# Substitutions in a helical minibinder against S-adenosylmethionine decarboxylase

The surface that the binder covered on S-adenosylmethionine decarboxylase proenzyme consisted of two helices and their neighboring loops. It combined hydrophobic side chains with a rim of acidic and basic ones. No affinity was measured for any design, and every structure and binding outcome described here is a computed prediction.

Target sequence: MTQQHKHLIVRADIGWCPQEEDLNKISDWIRSLIKKIDMKLLAGPYTTYVNEKDNKGMTSVAIIETSHIALHIWDEVSPGLMQLDVYSCANFNPPDVFDKINALFQTIKMEYKFLDREKELVEVKV

Starting binder, 66 residues: NREEDAQALADAIEDFIEDMRYVLSNLKDKVRRGGTAEQYLAPGRSAAILSKRYGEKFAELLAKLQ

A model of the two together, with the target as the first chain:
């Protein structure tokens, strides 16, 4: 009867930032990530490129059977800034997420917190 | 057991191929768009990191099959 309440929060400095023409590549990457962590996509991904000065970058959000994934990128800074949330009520392996990030975004630096949120906000080892 | 372990290895190989397709796509994008020397080298570094990561995973899975 125990349900997982795991939240992986990733911040990365990235060398490759998607542009507006890359919407399909990002949507496909989100689907690939969901498949890799063995989750089921329920809605989305909903991917858009925000083309507003000082706030430009790709955003993608997906509803998965057990929670959500959210990706936000700011491409007007160098290196680019990526924020990724993977929240799931099923167990998943954070290194699988790191592999997907490293495959596409040309990671320069990556930081993360992995939390168990069932009773409190407790950091869990990866 | 042996069938499950073999399937796990097959799945890991498929994952590696898919990740490497993203790395390849980015290298092709840099060639098409042009860039600095660092921008051409970054996909190669991604390939090296992923190859080490998956190599360790393959070794672990092969040990289970023996």
């Amino acid at each position: 009867m125990t349900q997982q309440h795991k939240h992986l929060i990733v911040r990365a400095d990235i060398g490759w930032c998607p542009q507006e023409e890359d919407l399909n590549k990002i949507s496909d990457w989100i689907r690939s990530l969901i498949k890799k962590i063995d989750m089921k996509l329920l809605a989305g991904p909903y991917t858009t490129y925000v083309n507003e000065k000082d706030n430009k970058g790709m955003t993608s959000v997906a509803i998965i059977e057990t929670s959500h994934i959210a990706l936000h990128i700011w491409d007007e800074v160098s290196p680019g800034l990526m924020q990724l949330d993977v929240y799931s009520c099923a167990n998943f392996n954070p290194p699988d997420v790191f592999d997907k990030i490293n495959a596409l975004f040309q990671t320069i630096k990556m930081e993360y917190k992995f939390l168990d949120r069932e009773k409190e906000l407790v950091e869990v080892k990866v | 057991n042996r069938e499950e372990d073999a399937q796990a290895l097959a799945d890991a190989i498929e994952d590696f191929i898919e990740d490497m397709r993203y790395v390849l796509s980015n290298l092709k994008d840099k060639v098409r768009r042009g860039g600095t020397a660092e921008q051409y080298l970054a996909p190669g570094r991604s390939a090296a990191i992923l190859s080490k990561r998956y190599g360790e995973k393959f070794a672990e899975l092969l040990a289970k099959l023996q």

In the starting model, binder helix 1 lay across both target helices. Its Y22 packed against target W29, S32, A103 and L104, while its E18 and D19 formed salt bridges with target K100. Binder helix 2 ran past target D99, N102, A103 and Q106. Each mutant was made from the best design so far and compared with it. All substitutions were in the binder.

## Helix 2 and the adjoining end of helix 1

With R33F and L50E together, the binder's hold on the target was predicted to loosen sharply, and the pair was discarded. Binder R33, in helix 1, had formed a salt bridge with target E21, and binder L50, in helix 2, had packed against target D99, N102 and A103. The mutant could not be placed reliably on the target, so its new contacts were unknown. Phenylalanine cannot form that salt bridge, and glutamate would bring a negative charge near target D99, but either substitution or both could have been responsible.

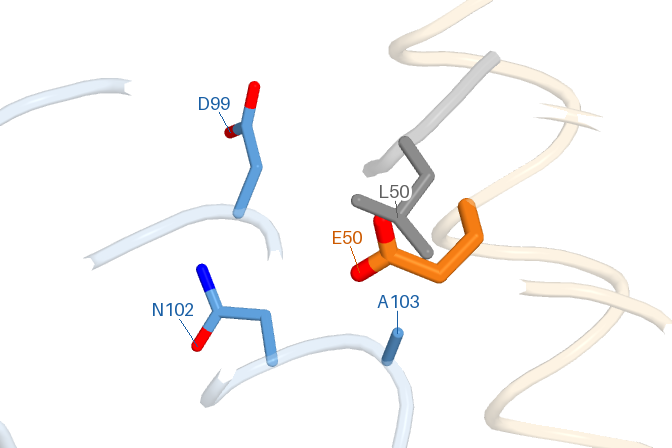
Binder L50E is shown with target D99, N102 and A103, with the old side chain in gray, the new one in orange and target residues in blue. These views use one predicted model apiece and draw its polar contacts as dashes; only those that persist from model to model count as bonds in the text.

P43A was flagged for a possible large gain in predicted affinity, and this mutant became the best design so far. Both proline and alanine packed against target Q106 from helix 2. Elsewhere, binder N26 gained hydrogen bonds with target K25 and Q106, and binder K30 gained one with the backbone of target G15, while some contacts with target D28 and K36 were lost. Proline lacks the amide hydrogen that a regular helix uses, so alanine may have let helix 2 settle into a better fit.

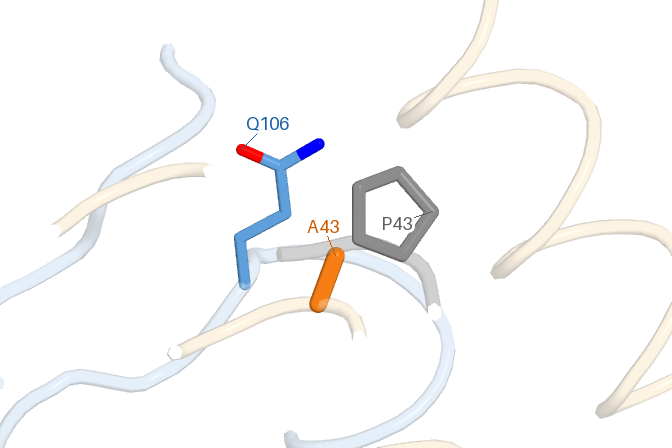
Binder P43A is shown with target Q106.

The E38R mutant's computed affinity probably sank below that of the best design so far, and it was not kept. Glutamate at this helix 2 position had packed against target I108, whereas arginine only grazed I108 and P79. Binder R33 also lost a hydrogen bond to target Q19. The longer, positively charged side chain seemed less able to rest on the hydrophobic isoleucine.

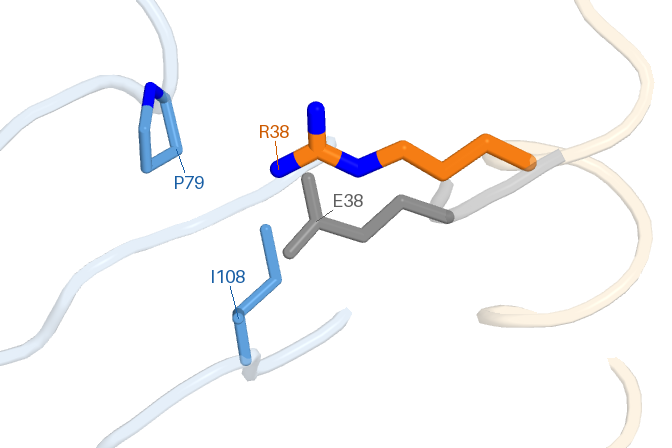
Binder E38R is shown with target P79 and I108.

In our computational screen, V31I with S46A was predicted to strengthen binding, and both were carried forward. Position 31, in helix 1, made no lasting target contact as either residue. In helix 2, binder S46 gave up a hydrogen bond to the backbone of target N102, and the alanine packed against target Q106 instead. A backbone hydrogen bond with Q106 shifted from binder N26 to V23, while binder K30 lost its bond to target G15 and binder A43 its packing on Q106. Both new residues favor helices more than those they replaced, which may have helped, but neither was tested alone.

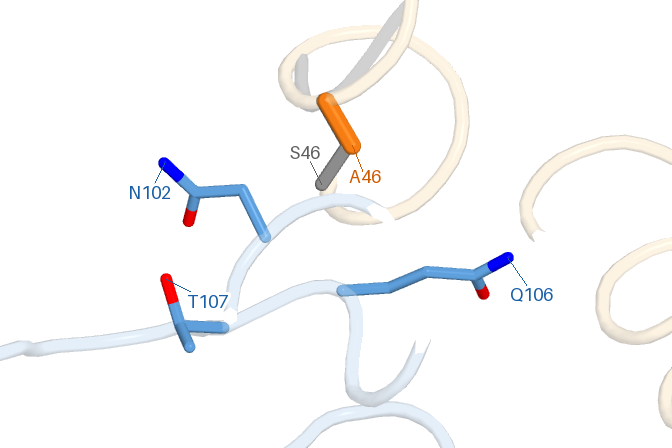
Binder S46A is shown with target N102, Q106 and T107.

With Q39E, the modelled hold on the target loosened greatly, and glutamine was retained. Binder Q39, in helix 2, had packed against target G15 and hydrogen-bonded to its backbone, whereas glutamate only brushed target Q106. Binder E38 and A46 also lost their packing on target I108 and Q106, respectively. Since the two side chains are nearly the same size, the likely difficulty was a negative charge that could not sit against the G15 loop.

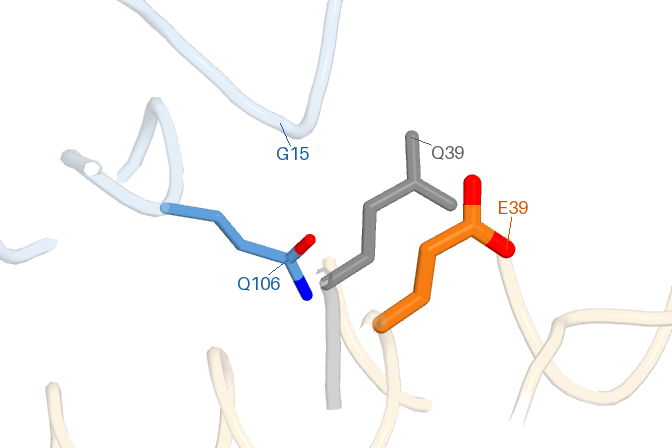
Binder Q39E is shown with target G15 and Q106.

I49V was flagged for a possible large loss of predicted affinity and was dropped. The isoleucine, in helix 2, had made only marginal contact with target N102, and valine made no persistent target contact. Several polar contacts along binder helix 1 rearranged, with both gains and losses. So small a direct change did not explain the size of the effect, although the extra carbon of isoleucine may have supported the binder's own packing.

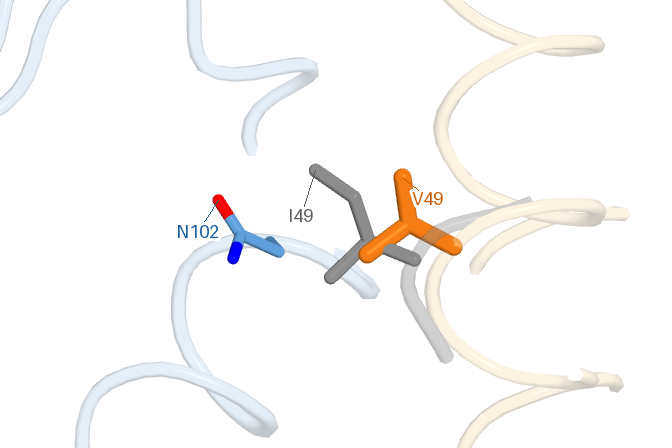
Binder I49V is shown with target N102.

## Helix 1 across the target helices

The E18Q mutant's predicted affinity probably fell below that of the best design so far, so glutamate stayed. Binder E18 had joined both target helices, through a hydrogen bond to S32 and a salt bridge with K100. Glutamine kept only a hydrogen bond to K100. Here a negative charge appeared useful, because it had a lysine partner that a neutral amide could engage less strongly.

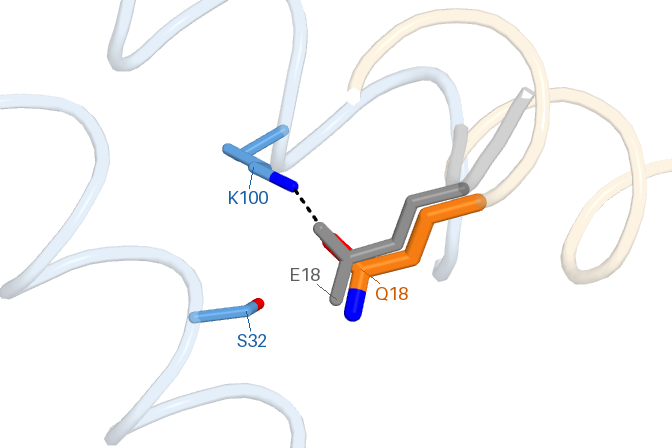
Binder E18Q is shown with target S32 and K100.

Y22W was predicted to weaken binding substantially and was not adopted. Binder Y22 had packed against target W29, A103 and L104, and tryptophan kept these partners while adding D28 and S32. However, binder E18 lost its salt bridge with target K100, and binder D19 lost its packing on target A103 and came near the like charge of target D99. New salt bridges with target K25 and K36 evidently did not compensate. The larger ring may have pushed its neighbors out of position even as it touched more of the target.

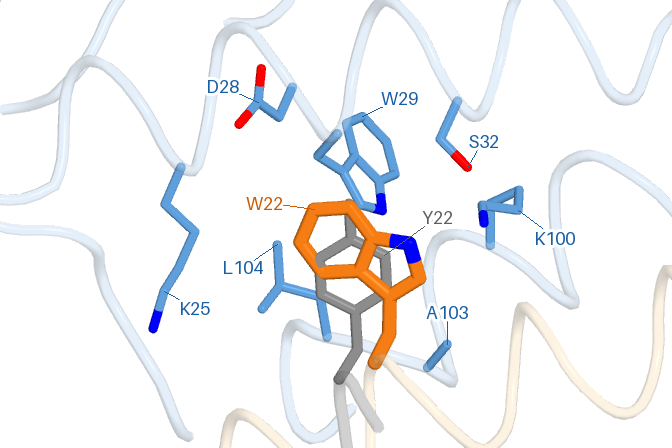
Binder Y22W is shown with target K25, D28, W29, S32, K100, A103 and L104.

With V23L and A42N, the computed hold on the target loosened markedly, and neither was kept. Binder V23, in helix 1, had packed against target A103 and made backbone hydrogen bonds with A103 and Q106, whereas leucine scarcely reached A103. Binder A42, in helix 2, had packed against target Q106, whereas asparagine only skimmed G15 and Q106. Binder E38 and Q39 lost their packing too. Larger side chains may have held the two surfaces apart, though the effects of the two substitutions could not be separated.

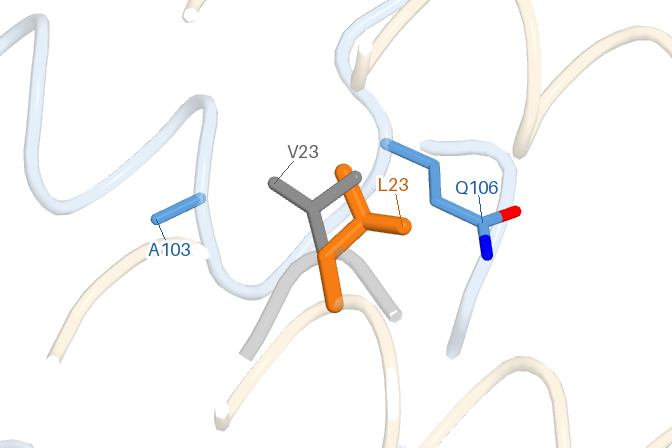
Binder V23L is shown with target A103 and Q106.

K30T was flagged for a possible gain in predicted affinity and was taken into the best design so far. The lysine had packed against target W16, and threonine instead hydrogen-bonded to target Q106. Further hydrogen bonds formed from binder Y22 to the backbone of target W29, from binder S25 to target K25, and from binder N26 to Q106. Binder V23 and A46 lost their Q106 contacts. A short hydroxyl-bearing side chain appeared to suit the glutamine amide and may have helped seat helix 1.

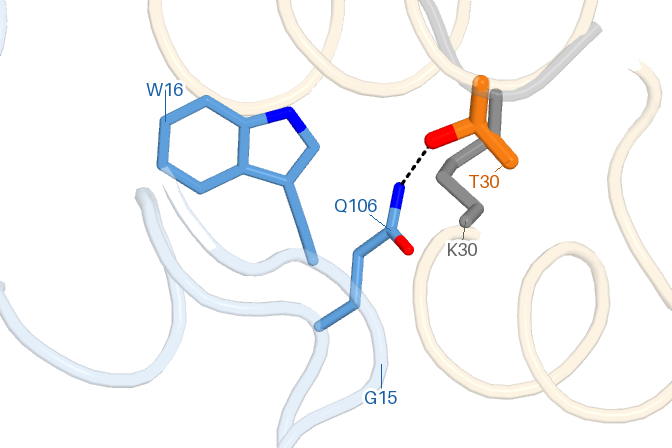
Binder K30T is shown with target G15, W16 and Q106.

## The contact face of helix 2

The E38L mutant's modelled affinity probably stayed level with that of the best design so far, and E38 was retained. Leucine packed against target I108 just as glutamate had. Taken with E38R, this suggested that the position needed to lie against the isoleucine but did not need a negative charge.

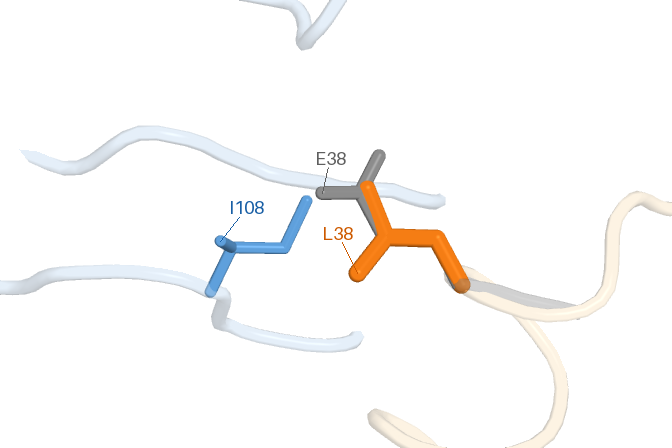
Binder E38L is shown with target I108.

R53L was predicted to weaken binding greatly and was discarded. Binder R53 had packed against target P95 and D99 and formed salt bridges with D96 and D99. Leucine kept only a glancing contact with D99. This acidic patch apparently called for both the reach and the positive charge of arginine, and leucine offered neither.

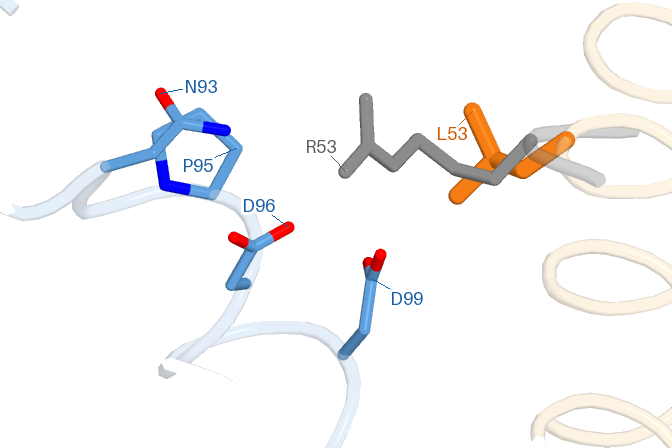
Binder R53L is shown with target N93, P95, D96 and D99.

With Q39K, the predicted hold on the target was essentially unchanged, and the substitution was not carried forward. Lysine still packed against target G15 but lacked the hydrogen bond that glutamine made to its backbone. That bond therefore seemed dispensable. The earlier Q39E result was better attributed to negative charge or lost packing, although that mutant had been made from a different parent.

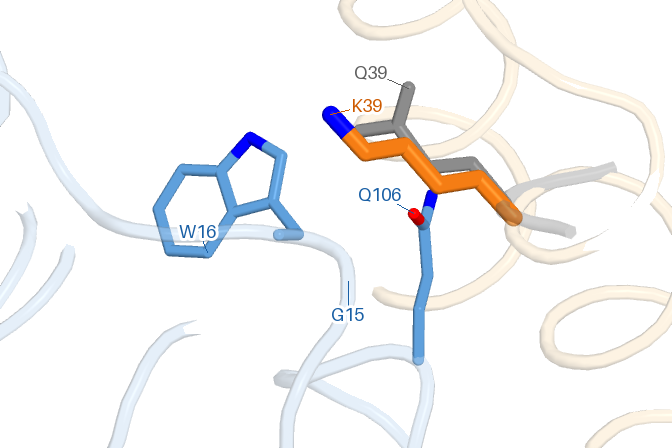
Binder Q39K is shown with target G15, W16 and Q106.

## Edges of the interface and outlying positions

R45L was flagged as possibly neutral for predicted affinity and was set aside. Binder R45, in helix 2, had only brushed target T107 and I108, and leucine made no lasting target contact. The arginine seemed to contribute little, and a hydrophobic replacement found nothing to pack against on the target.

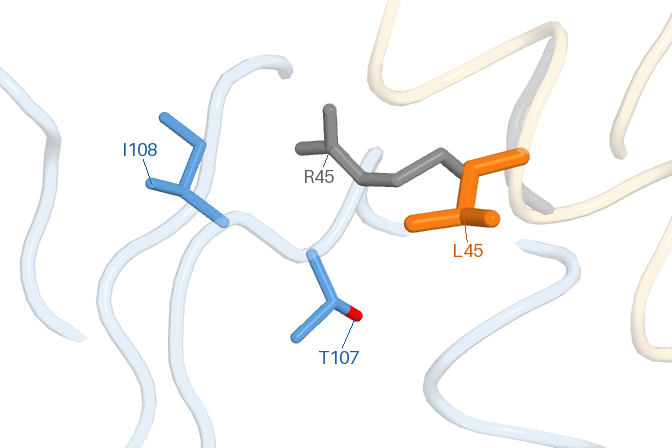
Binder R45L is shown with target T107 and I108.

The R2L mutant's computed affinity probably matched that of the best design so far, which remained in place. Position 2 lay at the start of binder helix 1, and neither side chain made sustained contact with the target. Its charge was presumably too remote to matter.

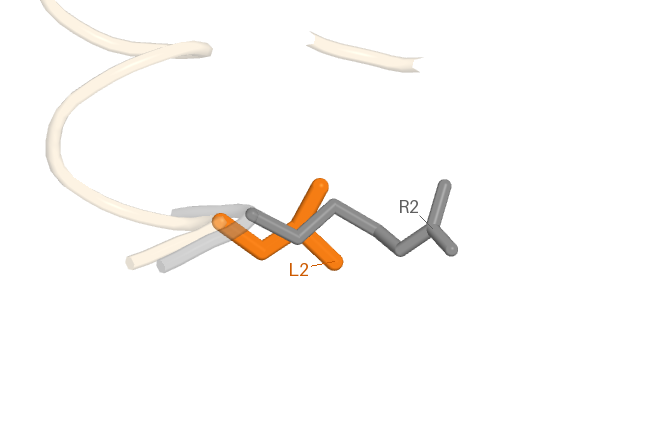
Binder R2L is shown with no target residue close enough to be drawn.

In the screen, D15Y was predicted to leave binding about the same, and it was not kept. Binder D15, in helix 1, had only grazed target K36. Tyrosine packed against target K35 and K36 and hydrogen-bonded to the K35 backbone, while binder D19 regained a salt bridge with K36. These additions brought no evident benefit, perhaps because contacts with flexible lysines at the rim are worth little.

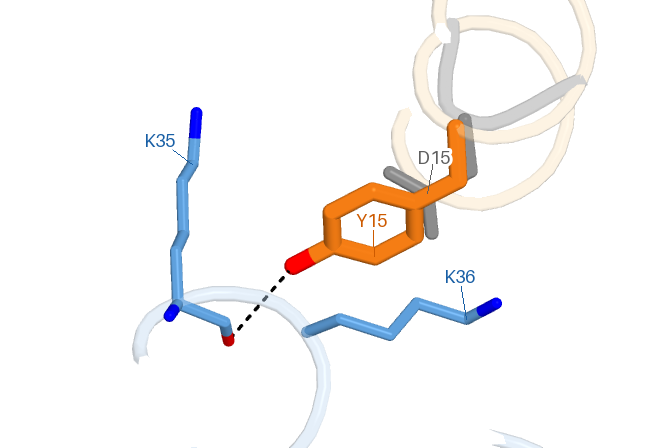
Binder D15Y is shown with target K35 and K36.

With R45A, the modelled hold on the target hardly changed, and arginine stayed. Alanine lost the faint contacts with target T107 and I108 and made no stable new ones. As with leucine, the result suggested that this helix 2 side chain bore little of the interface.

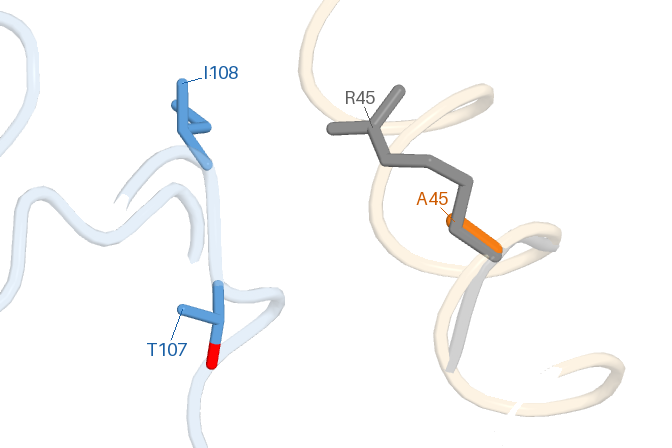
Binder R45A is shown with target T107 and I108.

D29A was flagged as possibly having no effect on predicted affinity and was not adopted. Binder D29, in helix 1, had hydrogen-bonded to target W16, which alanine only lightly touched. The bond may have been worth little more than one to water, or its loss may have been offset by alanine's preference for helices.

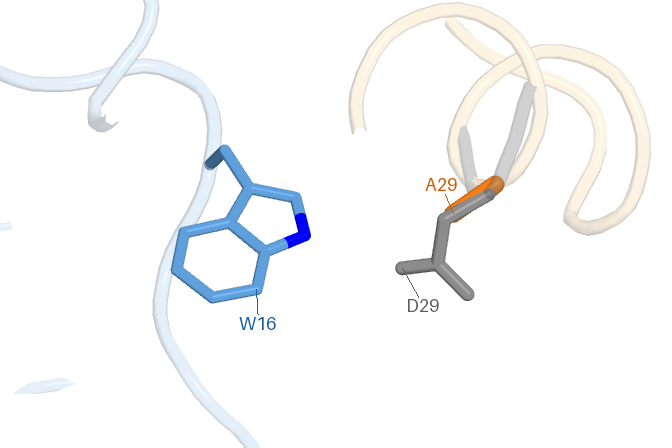
Binder D29A is shown with target W16.

## The resulting design and the target's preferences

The best design overall carried K30T, V31I, P43A and S46A. It was predicted to bind far better than the starting design, and its interface was modelled with confidence.

Final binder sequence: NREEDAQALADAIEDFIEDMRYVLSNLKDTIRRGGTAEQYLAAGRAAAILSKRYGEKFAELLAKLQ

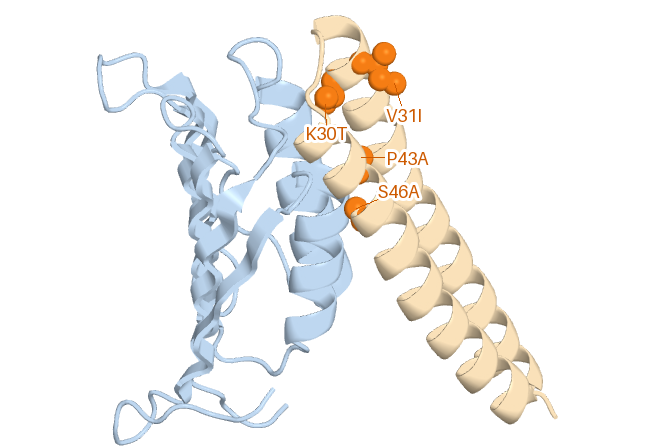
The whole final complex is shown with the target in pale blue, the binder in pale orange and the side chains that differ from the start as orange spheres.

The predictions favored a closely fitted center on target W29, A103 and L104, covered by binder Y22 and V23, with tyrosine preferred to tryptophan. Beside it they favored matched charges: an acidic binder residue 18 facing target K100 and an arginine at 53 facing target D96 and D99. Around target Q106 they favored small side chains, namely threonine at binder position 30 and alanine at 43. Support for V23, A42 and L50, and for I31 and A46, came only from paired substitutions. Binder D19, S25, N26 and Y54 also held modelled contacts but were never varied.

At the edges, the predictions accepted glutamate or leucine at binder position 38 against target I108, and glutamine or lysine at 39 against target G15. They were indifferent to the substitutions tried at binder positions 2, 15, 29 and 45. They argued against arginine at 38, glutamate at 39, proline at 43, shortening I49 to valine, removing the charge at 18 or 53, and adding bulk at the center of the interface.